# Designing a nanobody against MazF

The target is the transcriptional modulator of MazE/toxin, MazF, from the Patescibacteria group.

Target sequence: MFYKIILIDFAFAESNNSKLRPALTLTKPSKQFGDLIVAAITSNILRKPQPGDVRIEKDDQDFVKTGLKTSSIIRLNKLVTIHVSRVKNELGVLPQKYHMNIHKGIKAVLSLS

Starting nanobody, numbered sequentially along the chain: EVQLVESGGGLVQPGGSLRLSCAASGFTISTYRMAWFRQAPGKEREGVSGIVISLEYTYYADSVKGRFTISSDNAKNTVYLQMNSLRPEDTAVYYCARNGGPLGGEGLFGGFEYWGKGTLVTVSS

Computed backbone of the complex, before any changes:
């Protein structure tokens, strides 16, 4: 599945903040219901590492493909189902070099083999 | 300088087909939600079909499901509406639209702020 970096109108863990936030798509929207699963992305790179964190560095040569402004962490332990109407636009794509890290991180977070 | 230019409208007999085109400039269609709306004389503008190109997701008003197909050609920065099995009640000015920005999460046909001038489709009975 394509790993897209999108801008969404959704608050991860915060309730009073209406600002747009980046997220990584993990599924395409279902055709019948329009729901998709996304993982939160944070620019707070000084946070304590957690299982399923995948770090993206601003000085990586492929960073421009992401559409992100600064070094960020994809938080694979922060998954949410959203409706496609919450997607405002695409920022970019996750470079291929990170795809195995996403796969391994999802396995670890969900306690799969 | 966001511009949307519709074409392909015309007069067609019931049961016929038309393909509408929406040529976009000033932005890349693949990063936004695009939609077709229509307005018949004396009626409110209504959503017809939409596409979230980046997520390969399309949706339709119930009145057109199975008859209309929305698609895109990203290289041409163009959205299409293939209209088959046309009925007299499909007669309307058809508008291409792009969603506006960060706000406007009022469902699949809400939050459209950029509009073309429209193309007339007449289905004569």
């Amino acid at each position: 599945m394509f790993y897209k970096i999108i801008l969404i109108d959704f608050a991860f863990a915060e309730s009073n903040n209406s600002k747009l936030r980046p997220a990584l798509t993990l599924t395409k929207p279902s055709k019948q219901f329009g729901d998709l699963i996304v993982a939160a992305i944070t620019s707070n790179i000084l946070r304590k590492p957690q299982p399923g964190d995948v770090r993206i560095e601003k000085d990586d040569q492929d960073f421009v493909k992401t559409g992100l402004k600064t070094s960020s962490i994809i938080r694979l332990n922060k998954l949410v189902t959203i409706h496609v109407s919450r997607v405002k636009n695409e920022l970019g794509v996750l470079p291929q070099k990170y795809h195995m890290n996403i796969h391994k991180g999802i396995k670890a977070v969900l306690s799969l083999s | 300088e966001v511009q949307l230019v519709e074409s392909g409208g015309g007069l067609v007999q019931p049961g016929g087909s038309l393909r509408l085109s929406c040529a976009a400039s000033g932005f890349t269609i693949s990063t936004y939600r695009m939609a077709w709306f229509r307005q018949a004389p004396g009626k409110e503008r209504e959503g017809v079909s939409g596409i979230v190109i980046s997520l390969e997701y399309t949706y339709y008003a119930d009145s057109v499901k199975g008859r209309f197909t929305i698609s895109s050609d990203n290289a041409k920065n163009t959205v299409y509406l293939q209209m088959n099995s046309l009925r007299p009640e499909d007669t309307a000015v058809y508008y291409c639209a792009r969603n506006g920005g960060p706000l406007g999460g009022e469902g699949l046909f809400g939050g459209f702020e950029y509009w073309g001038k429209g193309t007339l489709v007449t289905v004569s009975s």

All structures and binding effects described here are computed predictions, not experimental measurements.

## 1. L55N

Within the binder, the L55N change is predicted to decrease affinity greatly. In the starting design, L55 of CDR2 rests against target loop residues P29 and V87. With asparagine, no reliable binding pose emerges, plausibly because a polar amide is a poor partner for these nonpolar side chains. The starting design remains the parent sequence, the best so far.

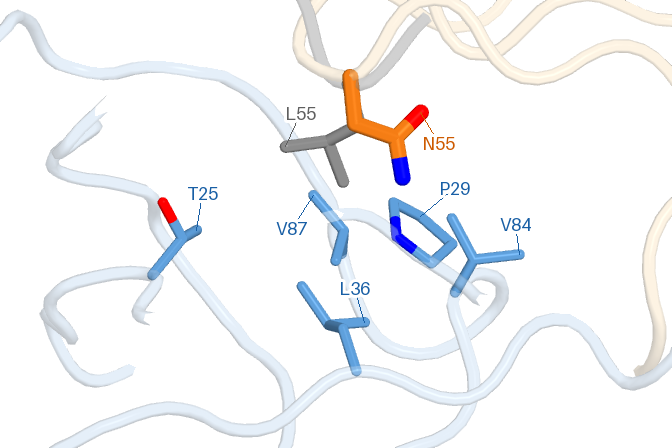
L55N overlaid on the parent's pose, with the old side chain gray, the new one orange and target residues, including P29 and V87, blue. Here and below, any dashes link polar atoms that lie close in one sampled model; the text follows the consensus of the predictions, so the two can differ.

## 2. Y32W

What the Y32W variant does to predicted binding, relative to the parent sequence, is improve it. In CDR1, tyrosine lies against target N89, whereas tryptophan also reaches the neighbouring K88. The larger ring probably covers more of this target strand. W32 is carried forward.

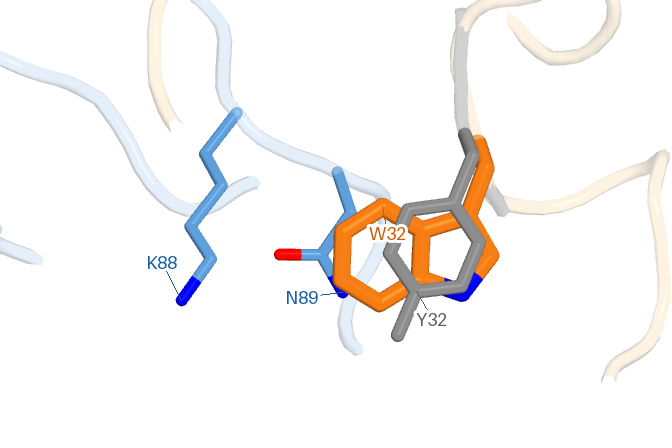
Y32W beside target K88 and N89.

## 3. T31K, N99T, G104W

Predicted effect on affinity, T31K with N99T and G104W: detrimental. Binder position 31 (CDR1) keeps its main-chain hydrogen bond to target E90, and position 99 (CDR3) keeps its bond to the backbone of target K88. Tryptophan at CDR3 position 104 adds a hydrogen bond to target D9 and contact with S18, where glycine had no lasting partner. These contacts do not explain the decline, and the mutations are dropped.

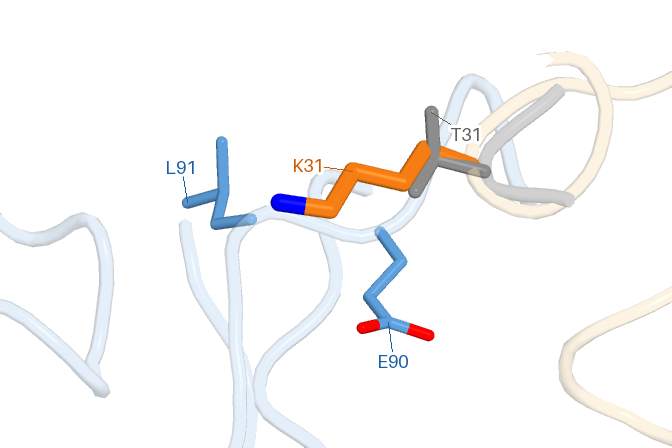
T31K near target E90 and L91.

## 4. L55E

The binder's L55E change is expected to lower affinity sharply. The parent's leucine sits among target F2, P29 and V87, while the glutamate variant cannot be placed with confidence. Burying a charge in such a greasy patch is likely to be costly. L55 stays.

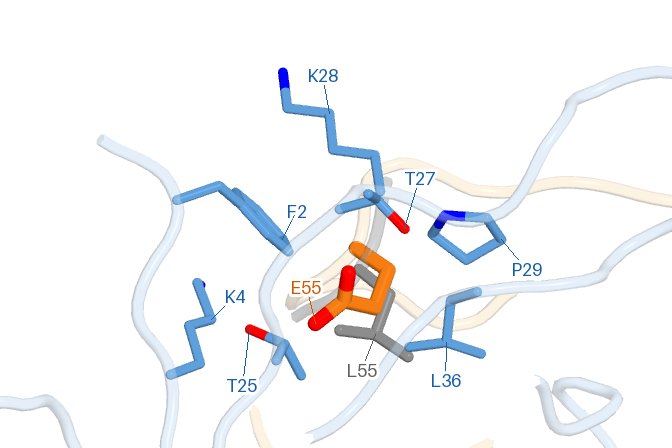
L55E overlaid on the parent's pose, near target F2, K4 and P29.

## 5. G100S, P102K, G104Y

What G100S, P102K and G104Y together do to modelled binding is reduce it. All lie in CDR3. Serine, like glycine, only grazes target K88. Lysine gives up proline's contact with target L20, and tyrosine gains one with target D9. Lost nonpolar packing or reduced loop flexibility could be responsible, but the effects cannot be separated. The parent sequence stands.

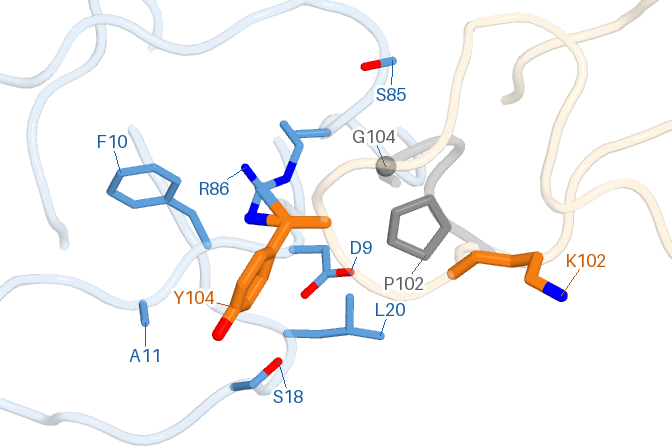
G104Y and P102K near target D9, S18 and L20.

## 6. W32Y, R33A, E113A

Expected effect on affinity, W32Y with R33A and E113A: strongly detrimental. No dependable pose is found. In the parent's CDR1, W32 covers target K88 and N89, and R33 brushes V84, S85, V87 and K88. E113 of CDR3 has no persistent contact. Since the starting design docks with Y32, the alanines are the likelier cause of the lost pose. None of these mutations is kept.

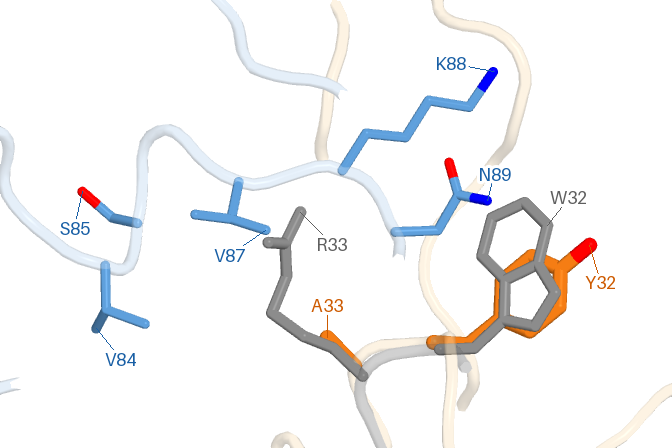
W32Y and R33A overlaid on the parent's pose, near target V84, K88 and N89.

## 7. T31A, V52L, E106L

Within the binder, the combined T31A, V52L and E106L changes are predicted to increase affinity. A31 loses threonine's packing against target E90 but retains the main-chain hydrogen bond, which needs no particular side chain. L52 in CDR2 meets target V84 as valine did, and CDR3 position 106 stays out of steady contact.

Elsewhere, binder R33 gains a hydrogen bond to the backbone of target V84, and binder S54 gains one to E90. The interface may be seating better, though no single mutation can take the credit. This variant becomes the parent sequence.

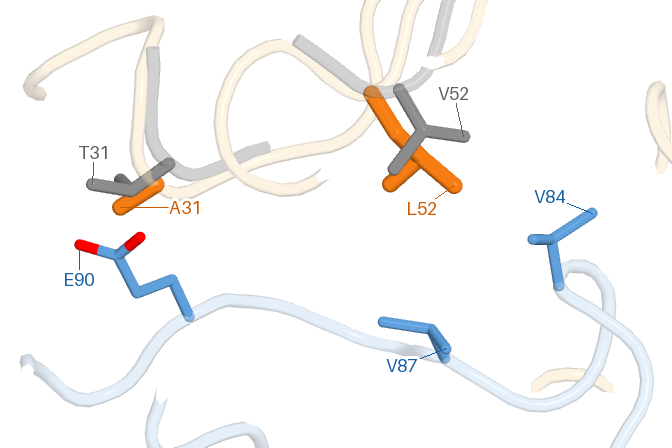
T31A and V52L near target V84, V87 and E90.

## 8. L55Y, L103F, L108T

What the L55Y, L103F and L108T variant does to predicted binding is reduce it greatly. Tyrosine keeps target P29 but trades F2 and V87 for K4 and E90. In CDR3, F103 loses leucine's contacts with target D9 and R86 through K88, while T108 leaves H83 and only skims S85.

The binder shifts, and although L106 now meets target V87, A31 and W32 lose their hold on the target's K88 to E90 strand. Poorly fitting shapes may have displaced the whole interface. The variant is discarded.

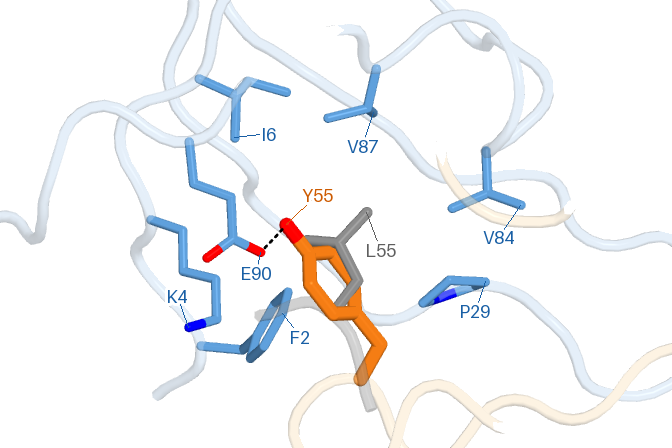
L55Y near target K4, P29 and E90.

## 9. Y57T

Computed effect on affinity, Y57T: detrimental. This CDR2 tyrosine spans target P29, G34 and V84, whereas threonine reaches only V84. Contacts rearrange elsewhere, with binder L52 gaining target V87 and binder W32 and L103 losing K88. The broad ring seems to bridge the target's loop and helix in a way a short side chain cannot. Y57 is retained.

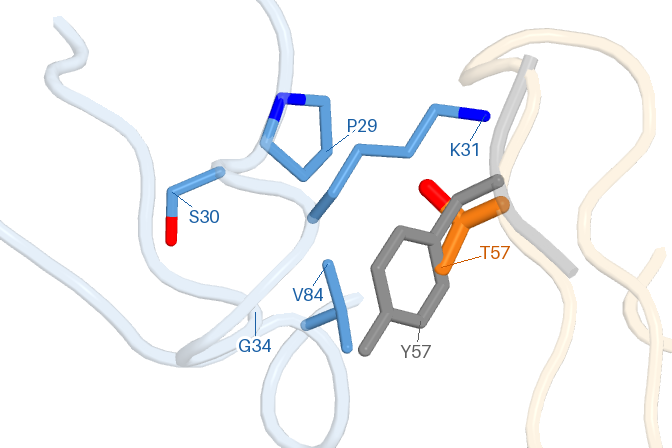
Y57T near target P29, G34 and V84.

## 10. S54W, Y57Q, G105E

The binder's S54W, Y57Q and G105E changes are together expected to weaken affinity severely. The variant has no trustworthy pose. It replaces a small hydrogen-bond partner of target E90 with a bulky ring, removes the tyrosine bridge, and puts an acid in CDR3 where glycine grazed target D9 and R86. Any of these could contribute. The parent sequence is unchanged.

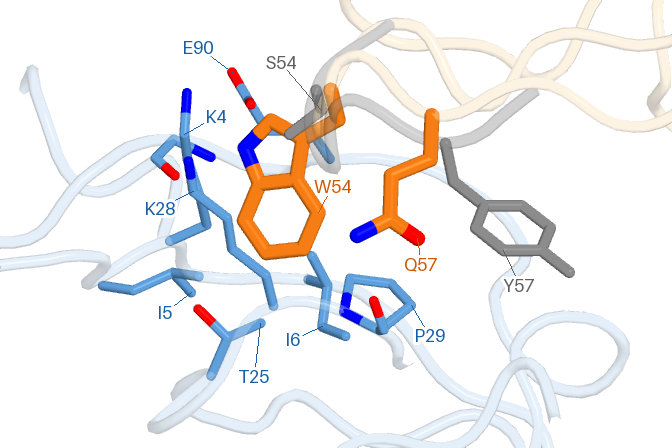
S54W and Y57Q overlaid on the parent's pose, near target K4, P29 and E90.

## 11. L52F, Y57D

What L52F with Y57D does to modelled binding is reduce it sharply. No convincing pose remains. Both binder positions contact target V84 in the parent, so phenylalanine may crowd that spot while aspartate puts a charge against a nonpolar surface. Neither is adopted.

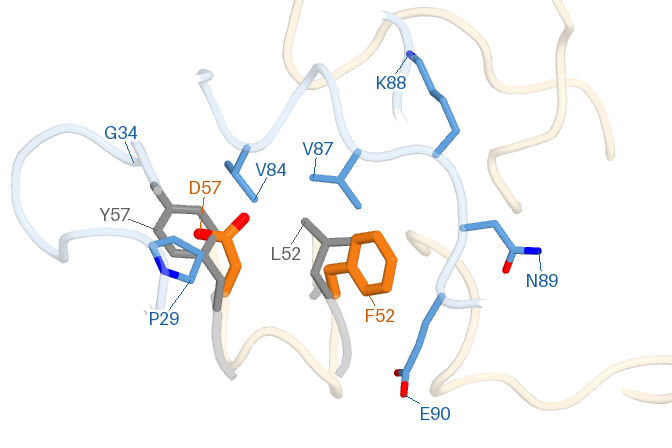
L52F and Y57D near target P29, V84 and V87.

## 12. E56W

Predicted effect on affinity, E56W: detrimental. Glutamate in CDR2 forms a salt bridge with target K28. Tryptophan instead lies against target F2, K4 and K28, and binder L52 moves from V84 to V87. The extra surface apparently does not repay the lost charge pair. E56 stays.

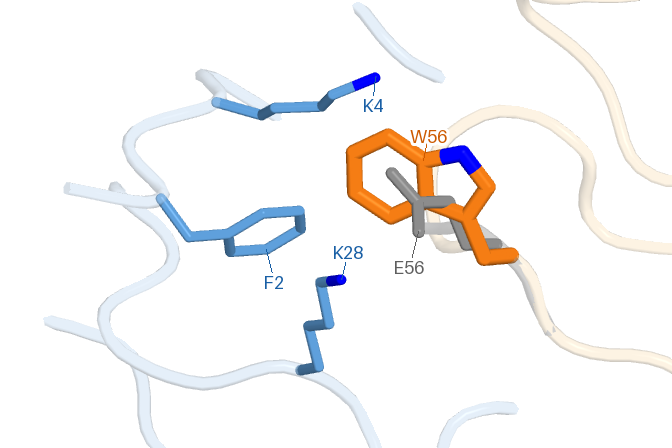
E56W near target F2, K4 and K28.

## 13. L55W

Within the binder, the L55W change is predicted to decrease affinity by a large margin. Tryptophan keeps target P29 and V87, loses F2, and reaches I6, T25 and L36. Meanwhile, binder W32 and L103 lose target K88, and S54 no longer packs against E90. The ring is hydrophobic enough, but accommodating its bulk seems to disturb other contacts. Leucine is kept.

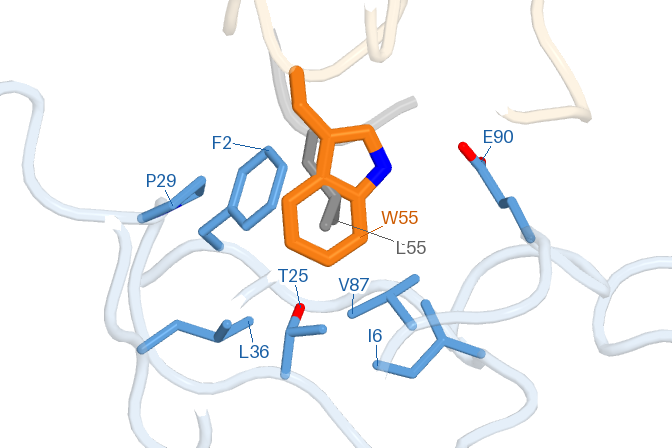
L55W among target I6, T25, P29, L36 and V87.

## 14. R33S, Y57D, G107A

What the R33S, Y57D and G107A variant does to expected binding is reduce it greatly. Its pose cannot be established. Serine is probably too short to reproduce arginine's hydrogen bonds to the backbone of target V84 and V87, and aspartate again replaces the bridging ring. G107 in CDR3 only brushes target S85, so its role is unclear. The parent sequence stands.

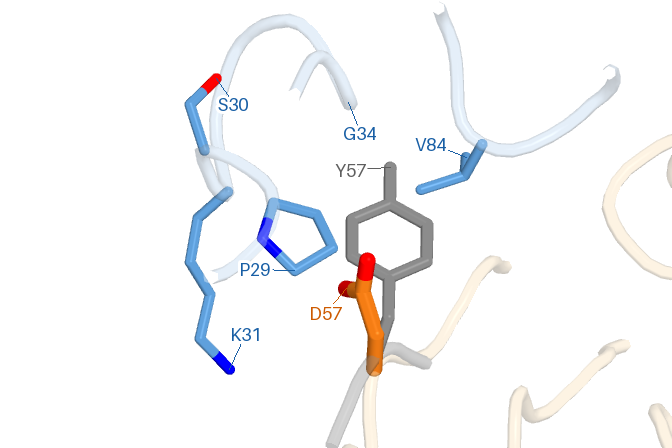
Y57D overlaid on the parent's pose, near target P29, G34 and V84.

## 15. S30G, R33K, L108R

Modelled effect on affinity, S30G with R33K and L108R: detrimental. Binder position 30 in CDR1 hardly meets target E90 either way. Lysine keeps the hydrogen bond to the backbone of target V87 but not V84, perhaps because it lacks arginine's broad, forked tip. R108 abandons leucine's contacts with target H83 and S85. Binder L52 gains target V87 and Y57 gains target K31, apparently without compensating. The mutations are dropped.

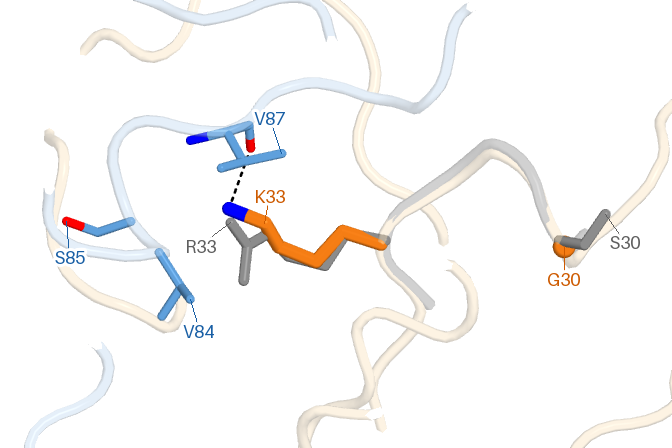
R33K and S30G, shown with target V84, S85 and V87.

## 16. G101L, P102E

Within the binder, the paired G101L and P102E changes are predicted to increase affinity. In CDR3, G101 only grazed target K88, whereas leucine settles against L20. P102 has no steady partner in this parent, but E102 hydrogen-bonds to target K88 through its backbone, so a salt bridge need not be invoked. Binder L103 gains target K19 and L20, while it and W32 lose K88.

The loop appears to rearrange so that its leucines cover a nonpolar spot. Neither mutation is tested alone, and both enter the parent sequence.

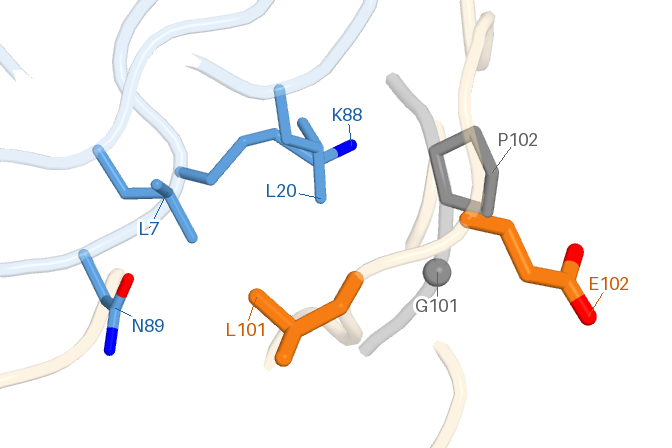
G101L and P102E near target L20 and K88.

## 17. L55M, G104K, L108Y

What L55M, G104K and L108Y together do to predicted binding is reduce it greatly. Methionine keeps target F2 and P29 but exchanges V87 for K4 and T25. K104 loses glycine's backbone hydrogen bond to target D9 and only brushes K88. Y108 hydrogen-bonds to target H83 but leaves S85. Binder L52 also loses target V84, and S54 its bond to E90. Even a nonpolar substitute may fit position 55 poorly, though the other mutations could be responsible. None is kept.

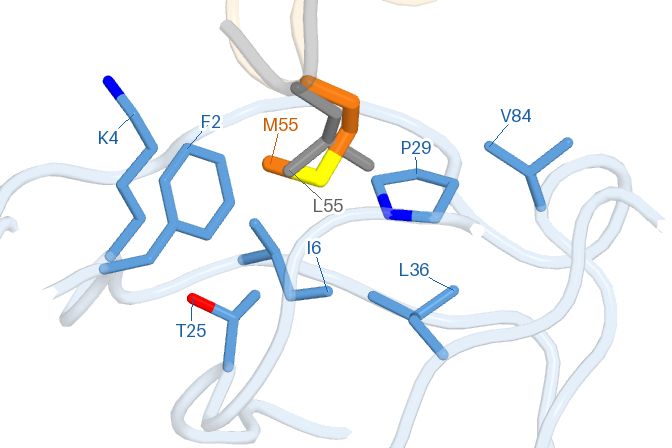
L55M near target F2, K4, T25 and P29.

## 18. R33M, Y57R

Expected effect on affinity, R33M with Y57R: strongly detrimental. No credible pose results. Methionine's side chain cannot donate hydrogen bonds to the backbone of target V84 and V87. Arginine replaces the ring lying across target P29, K31, G34 and V84 with a flexible, charged chain. Either loss could matter, and the parent sequence is retained.

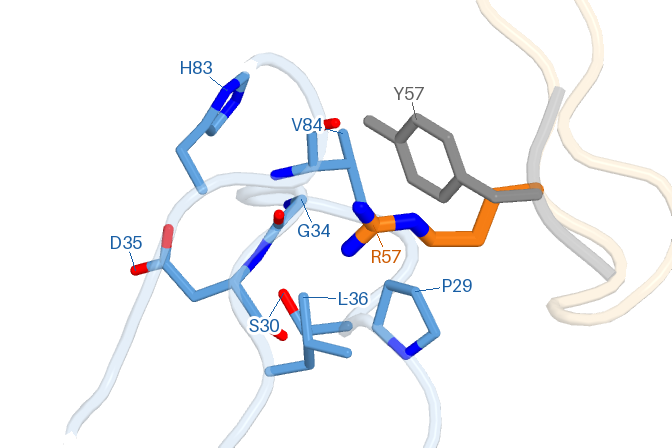
Y57R overlaid on the parent's pose, near target P29, G34 and V84.

## 19. L52M, S54L, E56P

The binder's L52M, S54L and E56P changes, all in CDR2, are predicted to decrease affinity. Methionine preserves contact with target V84 and V87. L54 still meets target E90, now bonding through its backbone, but loses serine's backbone bond to K4. Proline removes the salt bridge to target K28, and binder L55 trades F2 for V84. Binder A31 and R33 gain hydrogen bonds to target N89 and S85, respectively, which seem not to offset those losses. The variant is set aside.

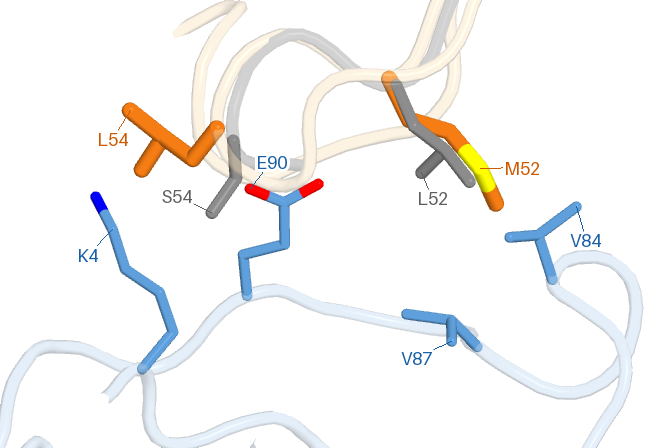
S54L and L52M near target K4, V84, V87 and E90.

## What the predictions favor

The best design is variant 16, carrying T31A, Y32W, V52L, G101L, P102E and E106L. It is predicted to bind far better than the starting design, with a confidently modelled interface.

Final sequence: EVQLVESGGGLVQPGGSLRLSCAASGFTISAWRMAWFRQAPGKEREGVSGILISLEYTYYADSVKGRFTISSDNAKNTVYLQMNSLRPEDTAVYYCARNGLELGGLGLFGGFEYWGKGTLVTVSS

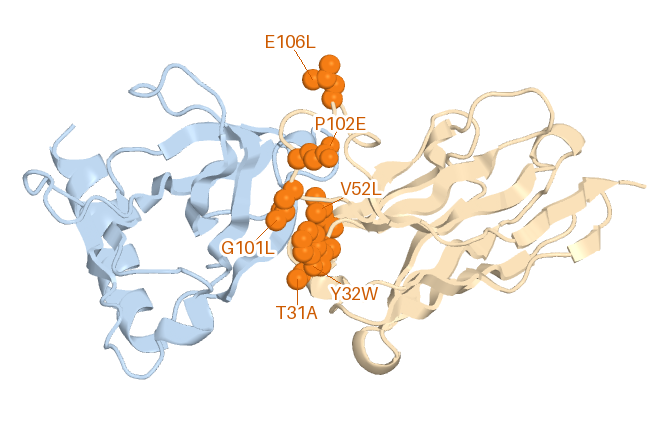
The final complex, with the target pale blue, the binder pale orange and side chains that differ from the start as orange spheres.

In CDR2, the predictions favor closely fitted nonpolar side chains: L55 against target F2, P29 and V87, L52 against V84 and V87, and Y57 spanning P29 to V84. Beside them, they favor a small polar S54 at target E90 and an acidic E56 opposite K28.

In CDR1, they favor tryptophan at position 32 beside target N89 and arginine at 33 to hydrogen-bond with the backbone of V84 and V87. Alanine suffices at 31, where the main chain bonds to E90.

In CDR3, they favor leucines at 101 and 103 over target L20 and at 108 against H83 and S85, with N99 and E102 hydrogen-bonding to K88 and G104 to D9. Much of the evidence for these, and for positions 31, 33, 52 and 54, comes from combined mutations and is less certain.

The predictions argue against polar, charged or oversized residues at binder position 55, against removing the ring at 57 or the arginine at 33, and against trading the salt bridge at 56 for bulk. Added contact is a poor bargain when it unsettles the rest of the interface.